# Antibody edits against a TusA family sulfurtransferase

The target is a sulfurtransferase TusA family protein from Bacillota: MSKKIDCLGDFCPIPLLKAEQEYKKIKNGEKFTIITDLSCATSNIRSAFKDEKCIIEDEEEMPGIWKITIKKL

The starting antibody Fv, numbered sequentially along each chain, is: VH: EVQLQQSGPELEKPGASVKISCKASGYTFTDYLINWVKQSNGKSLEWIGNILIAEDLLSYNQKFKGRATLTVDKSSSTAYMQLKSLTSEDSAVYYCARMATTRSSFDYWGQGTTLTVSS VL: DIQMTQSPASLSASVGETVTITCRASKNVDNVLAWYQQKQGKSPQLLVYNANTLGEGVPSRFSGSGSGTQFSLKINSLQPEDFGSYYCQHLFQFPLTFGGGTKLEIK

Predicted structure:
């Protein structure tokens, strides 16, 4: 079961700060999900993690609410 | 009123360490981040790192990682920046600056702390 | 790292003139850009955040514009108290970086 990190109301670069901290903690094969209402968070996270061995999936769970799942490989 | 009061000027020798303080008042210290910035030659601004105080989450500029250490004392509403292995290139004015999690900006800055590193 | 290129490095203008300072990011930073003013011997002060939103108490003669990689700060009807240095900064991702600054001198 992946951990969910609440970033509602957080602006750049705070969702990234929280994502980077969690990424350091998890083991290969584990994942976590960022919950955000910041429209730029997906592009922000994908840009920051582009050289990492990870899978990033995003979905708009409801209008204006995004789930960004990062799986460490 | 929001204030960030920094410790006074420092004179150090190469190889030494320094610890600069930044005391916050006029707001809830743990609701914000503190960022640290170096200003060289009265012109160039460089971000050193920050701490999200409530969660003790740190980010460092890679240029300063290993030499800079950011800490806080929540009970005294004070942030600290320690810089070790000093060289003359570390001579600069150092600022602390506040950032809200809900606004991408440094809205209040300390008055600055001048560090002089001379042999 | 995202590099912020600011121009001009310095400029001189007369009271009452309108000046524009530009800032270019080497990569997209969306609208996550701030402008600061630093008067001689003082710490920086926030002017603009989110590219175009004025900070608290900032005079309306200041305005910011742009998004992505191209940004501008405009000062209408320049006043004597506006001289000093101006810096842009992105806060899109780490490290947070500043432009090289623009020194504004009043003729």
């Amino acid at each position: 079961m992946s951990k969910k990190i609440d970033c509602l109301g957080d602006f750049c670069p705070i969702p990234l700060l929280k994502a980077e901290q969690e990424y350091k903690k998890i083991k290969n094969g584990e994942k976590f999900t960022i919950i955000t209402d910041l429209s730029c968070a997906t592009s922000n996270i994908r840009s920051a993690f582009k050289d990492e061995k990870c899978i990033i999936e995003d979905e708009e769970e409801m209008p204006g609410i995004w789930k960004i799942t990062i799986k460490k490989l | 009123e929001v204030q960030l009061q920094q410790s006074g000027p420092e004179l150090e020798k190469p190889g030494a360490s320094v610890k600069i303080s930044c005391k916050a008042s006029g707001y809830t210290f743990t609701d914000y981040l503190i960022n640290w910035v170096k200003q060289s030659n009265g012109k160039s601004l460089e971000w050193i790192g920050n701490i999200l105080i409530a969660e003790d989450l740190l980010s460092y500029n890679q240029k300063f990682k290993g030499r800079a250490t950011l800490t806080v004392d929540k009970s005294s509403s004070t942030a600290y920046m320690q810089l070790k292995s000093l060289t003359s290139e570390d001579s600069a004015v150092y600022y602390c600056a506040r950032m809200a999690t809900t606004r991408s900006s440094f809205d209040y800055w300390g008055q600055g702390t001048t560090l002089t590193v001379s042999s | 790292d995202i590099q912020m290129t600011q121009s001009p490095a310095s400029l001189s203008a007369s009271v009452g003139e309108t000046v524009t300072i530009t800032c270019r990011a080497s990569k997209n930073v969306d609208n996550v850009l701030a402008w600061y003013q630093q008067k001689q011997g003082k710490s920086p002060q926030l002017l603009v955040y989110n590219a175009n939103t004025l900070g608290e108490g900032v005079p309306s003669r200041f305005s910011g514009s742009g998004s992505g990689t191209q940004f501008s700060l405009k000062i209408n009807s320049l006043q004597p108290e506006d001289f000093g240095s101006y810096y842009c900064q992105h806060l899109f991702q780490f490290p947070l970086t500043f432009g090289g600054g623009t020194k504004l001198e009043i003729k």

All structures and binding effects here are computed predictions that only experiments could confirm.

Step 1. Light-chain F94Y ranks lower than the starting design. In CDR-L3, F94 rests against the target's P13, L16 and L17, a nonpolar patch where a loop meets a helix. Tyrosine keeps P13 and L17 but loses L16. Its added hydroxyl probably fits poorly among these hydrocarbon side chains, and the edit is dropped.

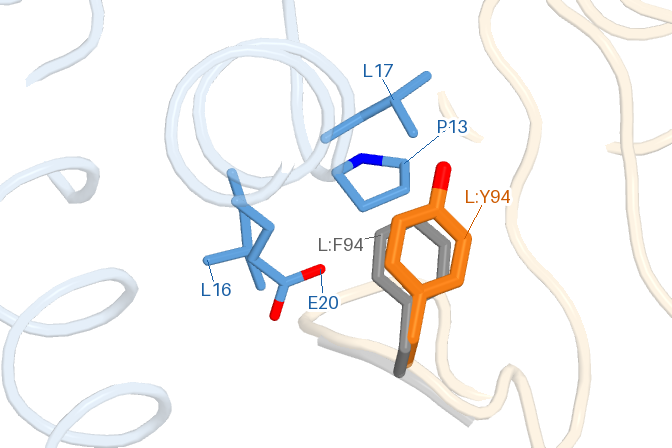
Light-chain F94Y is shown with the old side chain in gray, the new one in orange, and target residues P13, L16, L17 and E20 in blue. Dashes in these pictures mark polar contacts in a single prediction; a bond that most other predictions lack is treated as absent in the text.

Step 2. Heavy-chain N50Y and light-chain F92V together bring a large predicted loss. Beforehand, N50 in CDR-H2 only grazes the target's L17, while F92 in CDR-L3 lies against the target's N44 and hydrogen-bonds to it through the backbone. The variant cannot be placed reliably on the target. Crowding by tyrosine and lost packing with valine are both plausible, but neither edit can be blamed alone. Both are discarded.

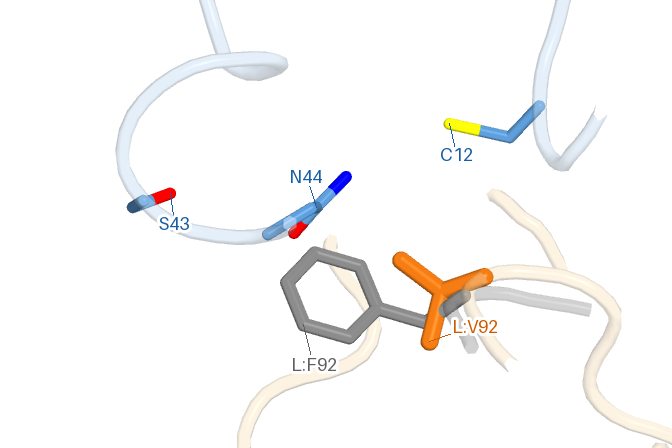
Light-chain F92V is shown with target residues C12, S43 and N44.

Step 3. With heavy-chain L52V, the antibody is predicted to bind much more weakly. L52 in CDR-H2 presses against L17 on the target helix, which the shorter valine hardly reaches. Nearby heavy-chain L57 also loses its contact with the target's K18. Both side chains are hydrophobic, so reach seems to be what matters, and leucine stays.

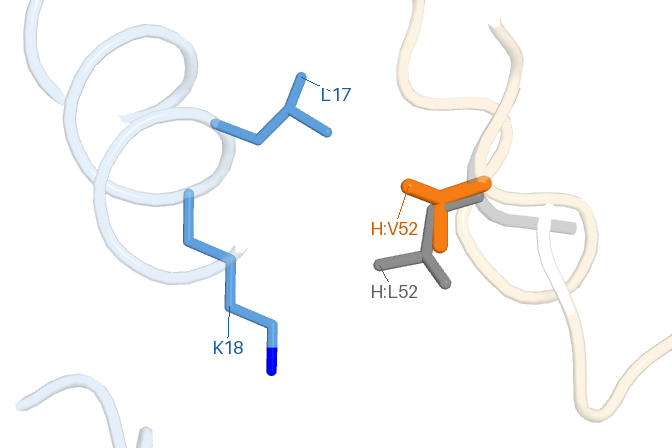
Heavy-chain L52V is shown with target residues L17 and K18.

Step 4. The pair heavy-chain L33P and S104R ranks far lower. In the starting design, L33 in CDR-H1 covers the target's I14, and S104 in CDR-H3 hydrogen-bonds to the backbone of the target's C12. No dependable binding geometry emerges for the variant. Proline restricts the backbone and arginine needs much more room than serine, so either could be disruptive. Neither is kept.

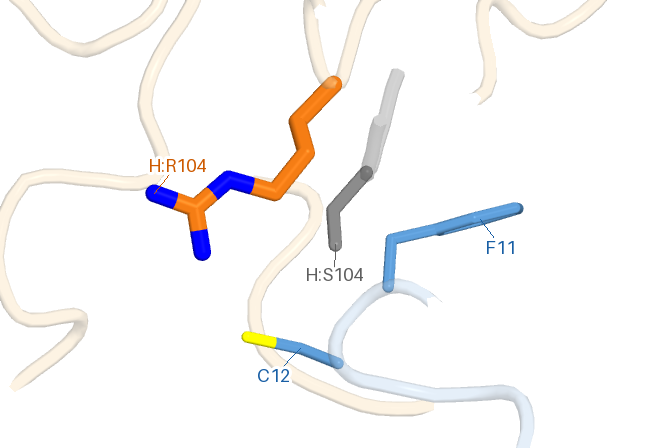
Heavy-chain S104R is shown with target residues F11 and C12.

Step 5. A large predicted loss follows heavy-chain T101D. T101 in CDR-H3 forms a backbone-to-backbone hydrogen bond with the target's F11 and sits against I14. Aspartate preserves both contacts but brings a negative charge close to the target's D10. Repulsion is the likely cost, and new contacts from light-chain D30 and F92 to the target's S43 do not make up for it. The starting design remains the best design so far.

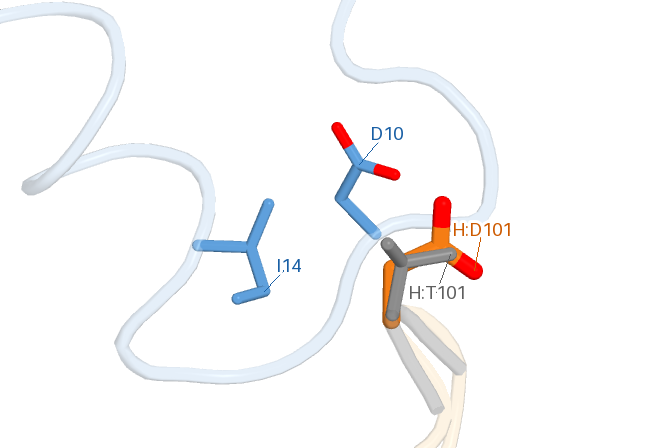
Heavy-chain T101D is shown with target residues D10 and I14.

Step 6. Light-chain Q93L yields a predicted gain. Glutamine at this CDR-L3 position hydrogen-bonds to the target's S47, whereas leucine lies across both S47 and A48. These small helical residues appear to offer a surface where nonpolar packing is worth more than a hydrogen bond, which water could also supply. The variant becomes the best design so far.

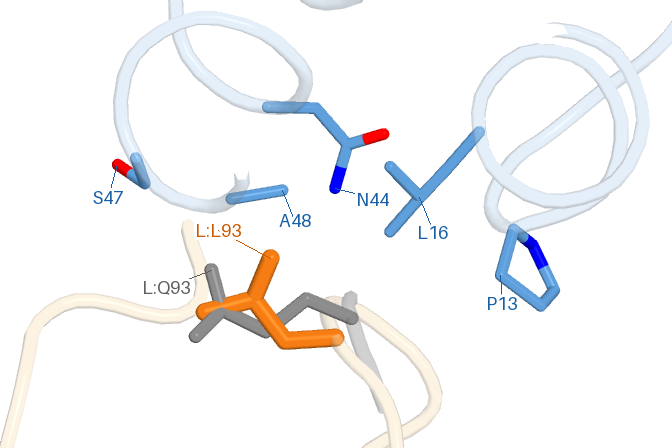
Light-chain Q93L is shown with target residues P13, L16, N44, S47 and A48.

Step 7. Heavy-chain E55Y combined with T102Y is predicted to bind more weakly than the best design so far. E55 in CDR-H2 forms a salt bridge with the target's K18, and tyrosine replaces it with packing alone. Position 102 in CDR-H3 only brushes the target's G9 and F11, before and after. The missing charge pair is the likelier explanation, although the edits are not tested separately. Both are set aside.

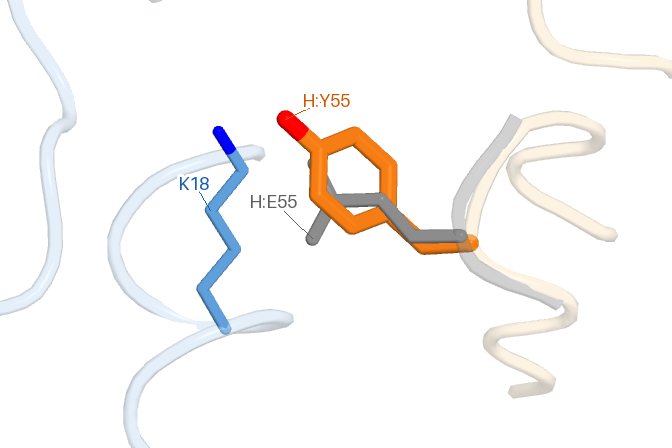
Heavy-chain E55Y is shown with target residue K18.

Step 8. Heavy-chain L57I and S59K, both in CDR-H2, together rank higher. Isoleucine retains leucine's contacts with the target's L17, K18 and Q21. Serine at 59 scarcely touches L17, but lysine lays its hydrocarbon stem against that residue and forms a salt bridge with the target's E20. Such a long, charged side chain suits a spot where a nonpolar residue adjoins an acid, though isoleucine may also contribute. Both edits join Q93L in the best design so far.

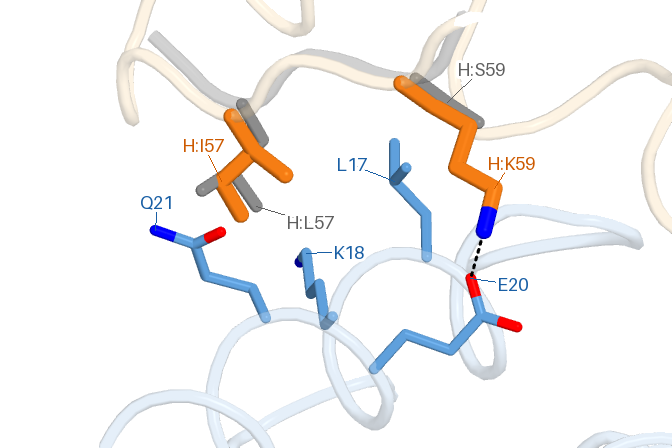
Heavy-chain L57I and S59K are shown with target residues L17, K18, E20 and Q21.

Step 9. Heavy-chain K59H results in a predicted loss. Histidine still lies against the target's L17, but it meets E20 with a hydrogen bond in place of the salt bridge. Because histidine is mostly uncharged at neutral pH, this single edit suggests that lysine's positive charge matters. K59 is retained.

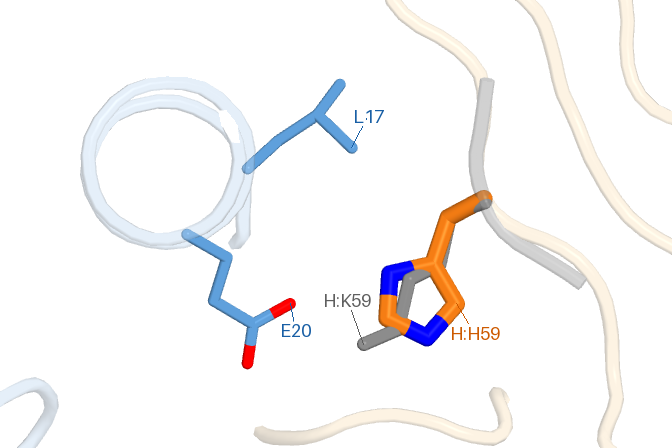
Heavy-chain K59H is shown with target residues L17 and E20.

Step 10. Light-chain L93R ranks far below the best design so far, in which L93 nestles against the target's N44, S47 and A48. Arginine gives up that packing for a hydrogen bond to S47, much like the original glutamine, and its charge finds no acidic partner. Both polar residues thus point to a preference for nonpolar contact here, and leucine stays.

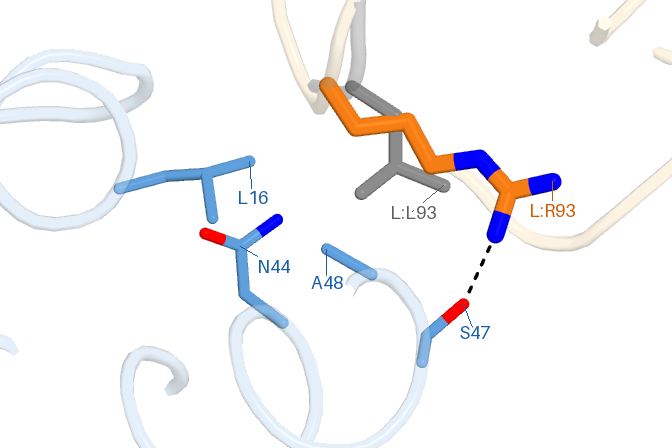
Light-chain L93R is shown with target residues L16, N44, S47 and A48.

Step 11. When heavy-chain L33F is paired with S104L, binding is predicted to be much weaker. As in step 4, the edits replace the leucine on the target's I14 and the serine bonded to the C12 backbone, and the modelled complex is too uncertain to interpret. Both new side chains are larger, and leucine lacks serine's hydroxyl. The site may have little spare room, but which position is sensitive remains unresolved. The pair is dropped.

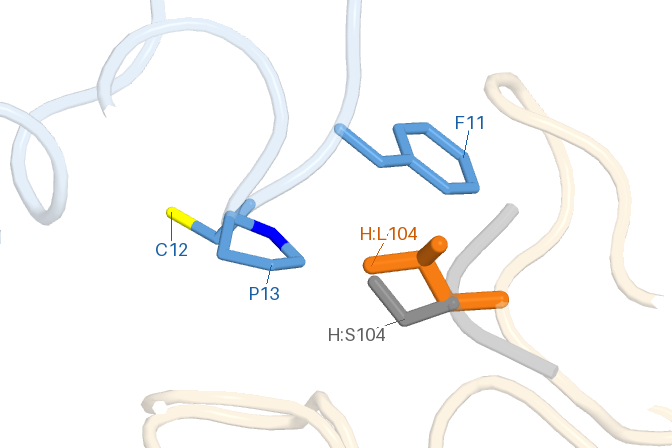
Heavy-chain S104L is shown with target residues F11, C12 and P13.

Step 12. Light-chain F94Y, now made in the design carrying Q93L, L57I and S59K, gives a large predicted loss. Once more, tyrosine holds the target's P13 and L17 but loses L16. The repeat supports a preference for an unsubstituted ring, although the contacts do not explain why the penalty is greater than in step 1. F94 remains.

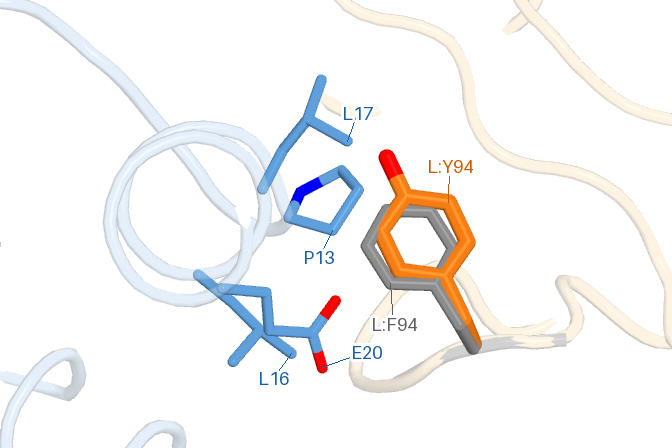
Light-chain F94Y is shown with target residues P13, L16, L17 and E20.

Step 13. Light-chain V32Y together with F94L ranks far lower. V32 in CDR-L1 sits against the target's C12, while F94 spans P13, L16 and L17. The variant has no trustworthy placement, so its contacts are unknown. Tyrosine might crowd the C12 loop, or leucine might underfill the space left by the ring. Neither edit is carried forward.

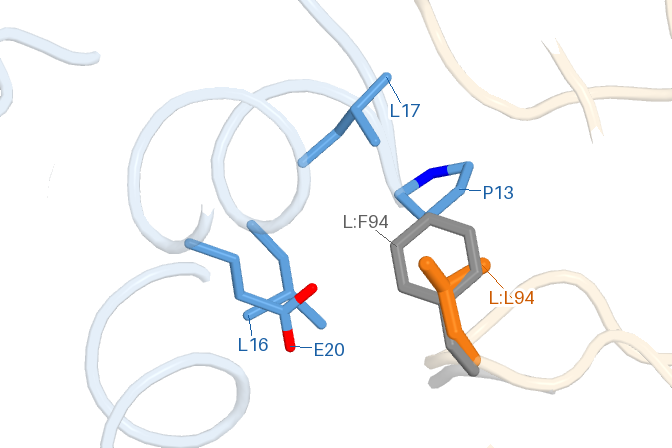
Light-chain F94L is shown with target residues P13, L16, L17 and E20, with the variant laid onto the earlier design's pose.

Step 14. Heavy-chain N50L with M99Q leaves predicted binding about the same. Leucine at 50 turns a glancing contact with the target's L17 into real packing. In CDR-H3, however, M99 rests on the target's P13, whereas glutamine only skims C12, P13 and I14. Heavy-chain I57 also loses contact with the target's K18. Gains and losses may cancel, or each may be small. The best design so far is unchanged.

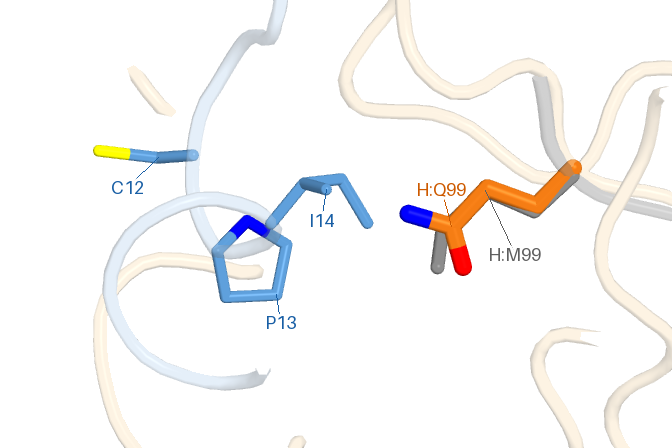
Heavy-chain M99Q is shown with target residues C12, P13 and I14.

Step 15. With light-chain F92W, the antibody is predicted to bind more tightly. Tryptophan keeps the packing and backbone hydrogen bond that phenylalanine makes with the target's N44, and it also reaches C12, C40 and S43. Its broader ring system probably fills space between the C12 loop and the helix bearing N44. The edit is kept.

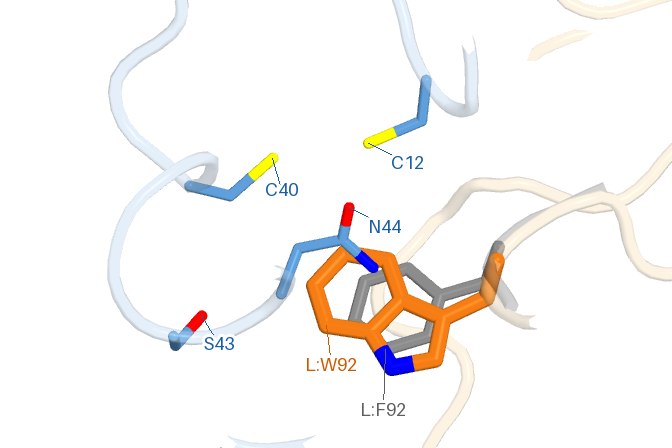
Light-chain F92W is shown with target residues C12, C40, S43 and N44.

The best design overall carries heavy-chain L57I and S59K and light-chain Q93L and F92W. It ranks far higher than the start and has a confidently modelled interface. Its sequence is: VH: EVQLQQSGPELEKPGASVKISCKASGYTFTDYLINWVKQSNGKSLEWIGNILIAEDILKYNQKFKGRATLTVDKSSSTAYMQLKSLTSEDSAVYYCARMATTRSSFDYWGQGTTLTVSS VL: DIQMTQSPASLSASVGETVTITCRASKNVDNVLAWYQQKQGKSPQLLVYNANTLGEGVPSRFSGSGSGTQFSLKINSLQPEDFGSYYCQHLWLFPLTFGGGTKLEIK

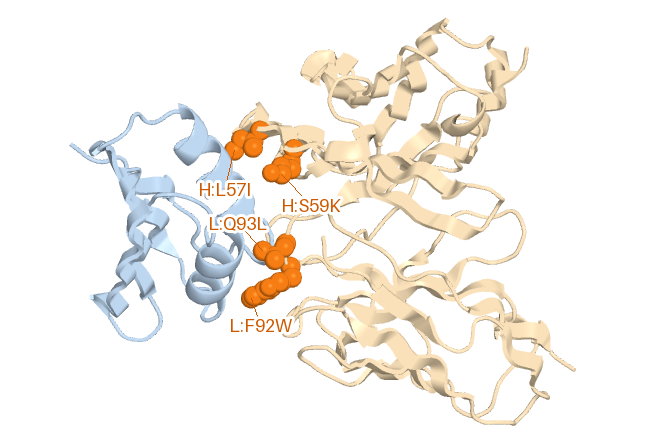
The final complex is shown with the target in pale blue, the binder in pale orange, and side chains that differ from the start as orange spheres.

For this target, the predictions favor close nonpolar packing supported by well-placed charges. In the light chain, that means a broad aromatic at 92 between the target's C12 and N44, leucine at 93 over S47 and A48, and phenylalanine at 94 on P13, L16 and L17. In the heavy chain, they favor leucine at 52 and a branched hydrophobic residue at 57 along the target's L17 and K18. Beside these, lysine at 59 pairs with E20, and an acid at 55 probably earns its place by pairing with K18.

Around the target's C12 loop and I14, the preferred design retains heavy-chain L33, M99, T101 and S104 and light-chain V32, although only T101 is tested alone. The predictions argue against an acid near the target's D10, a shorter side chain at heavy-chain 52, a long polar residue at light-chain 93 and an added hydroxyl at light-chain 94.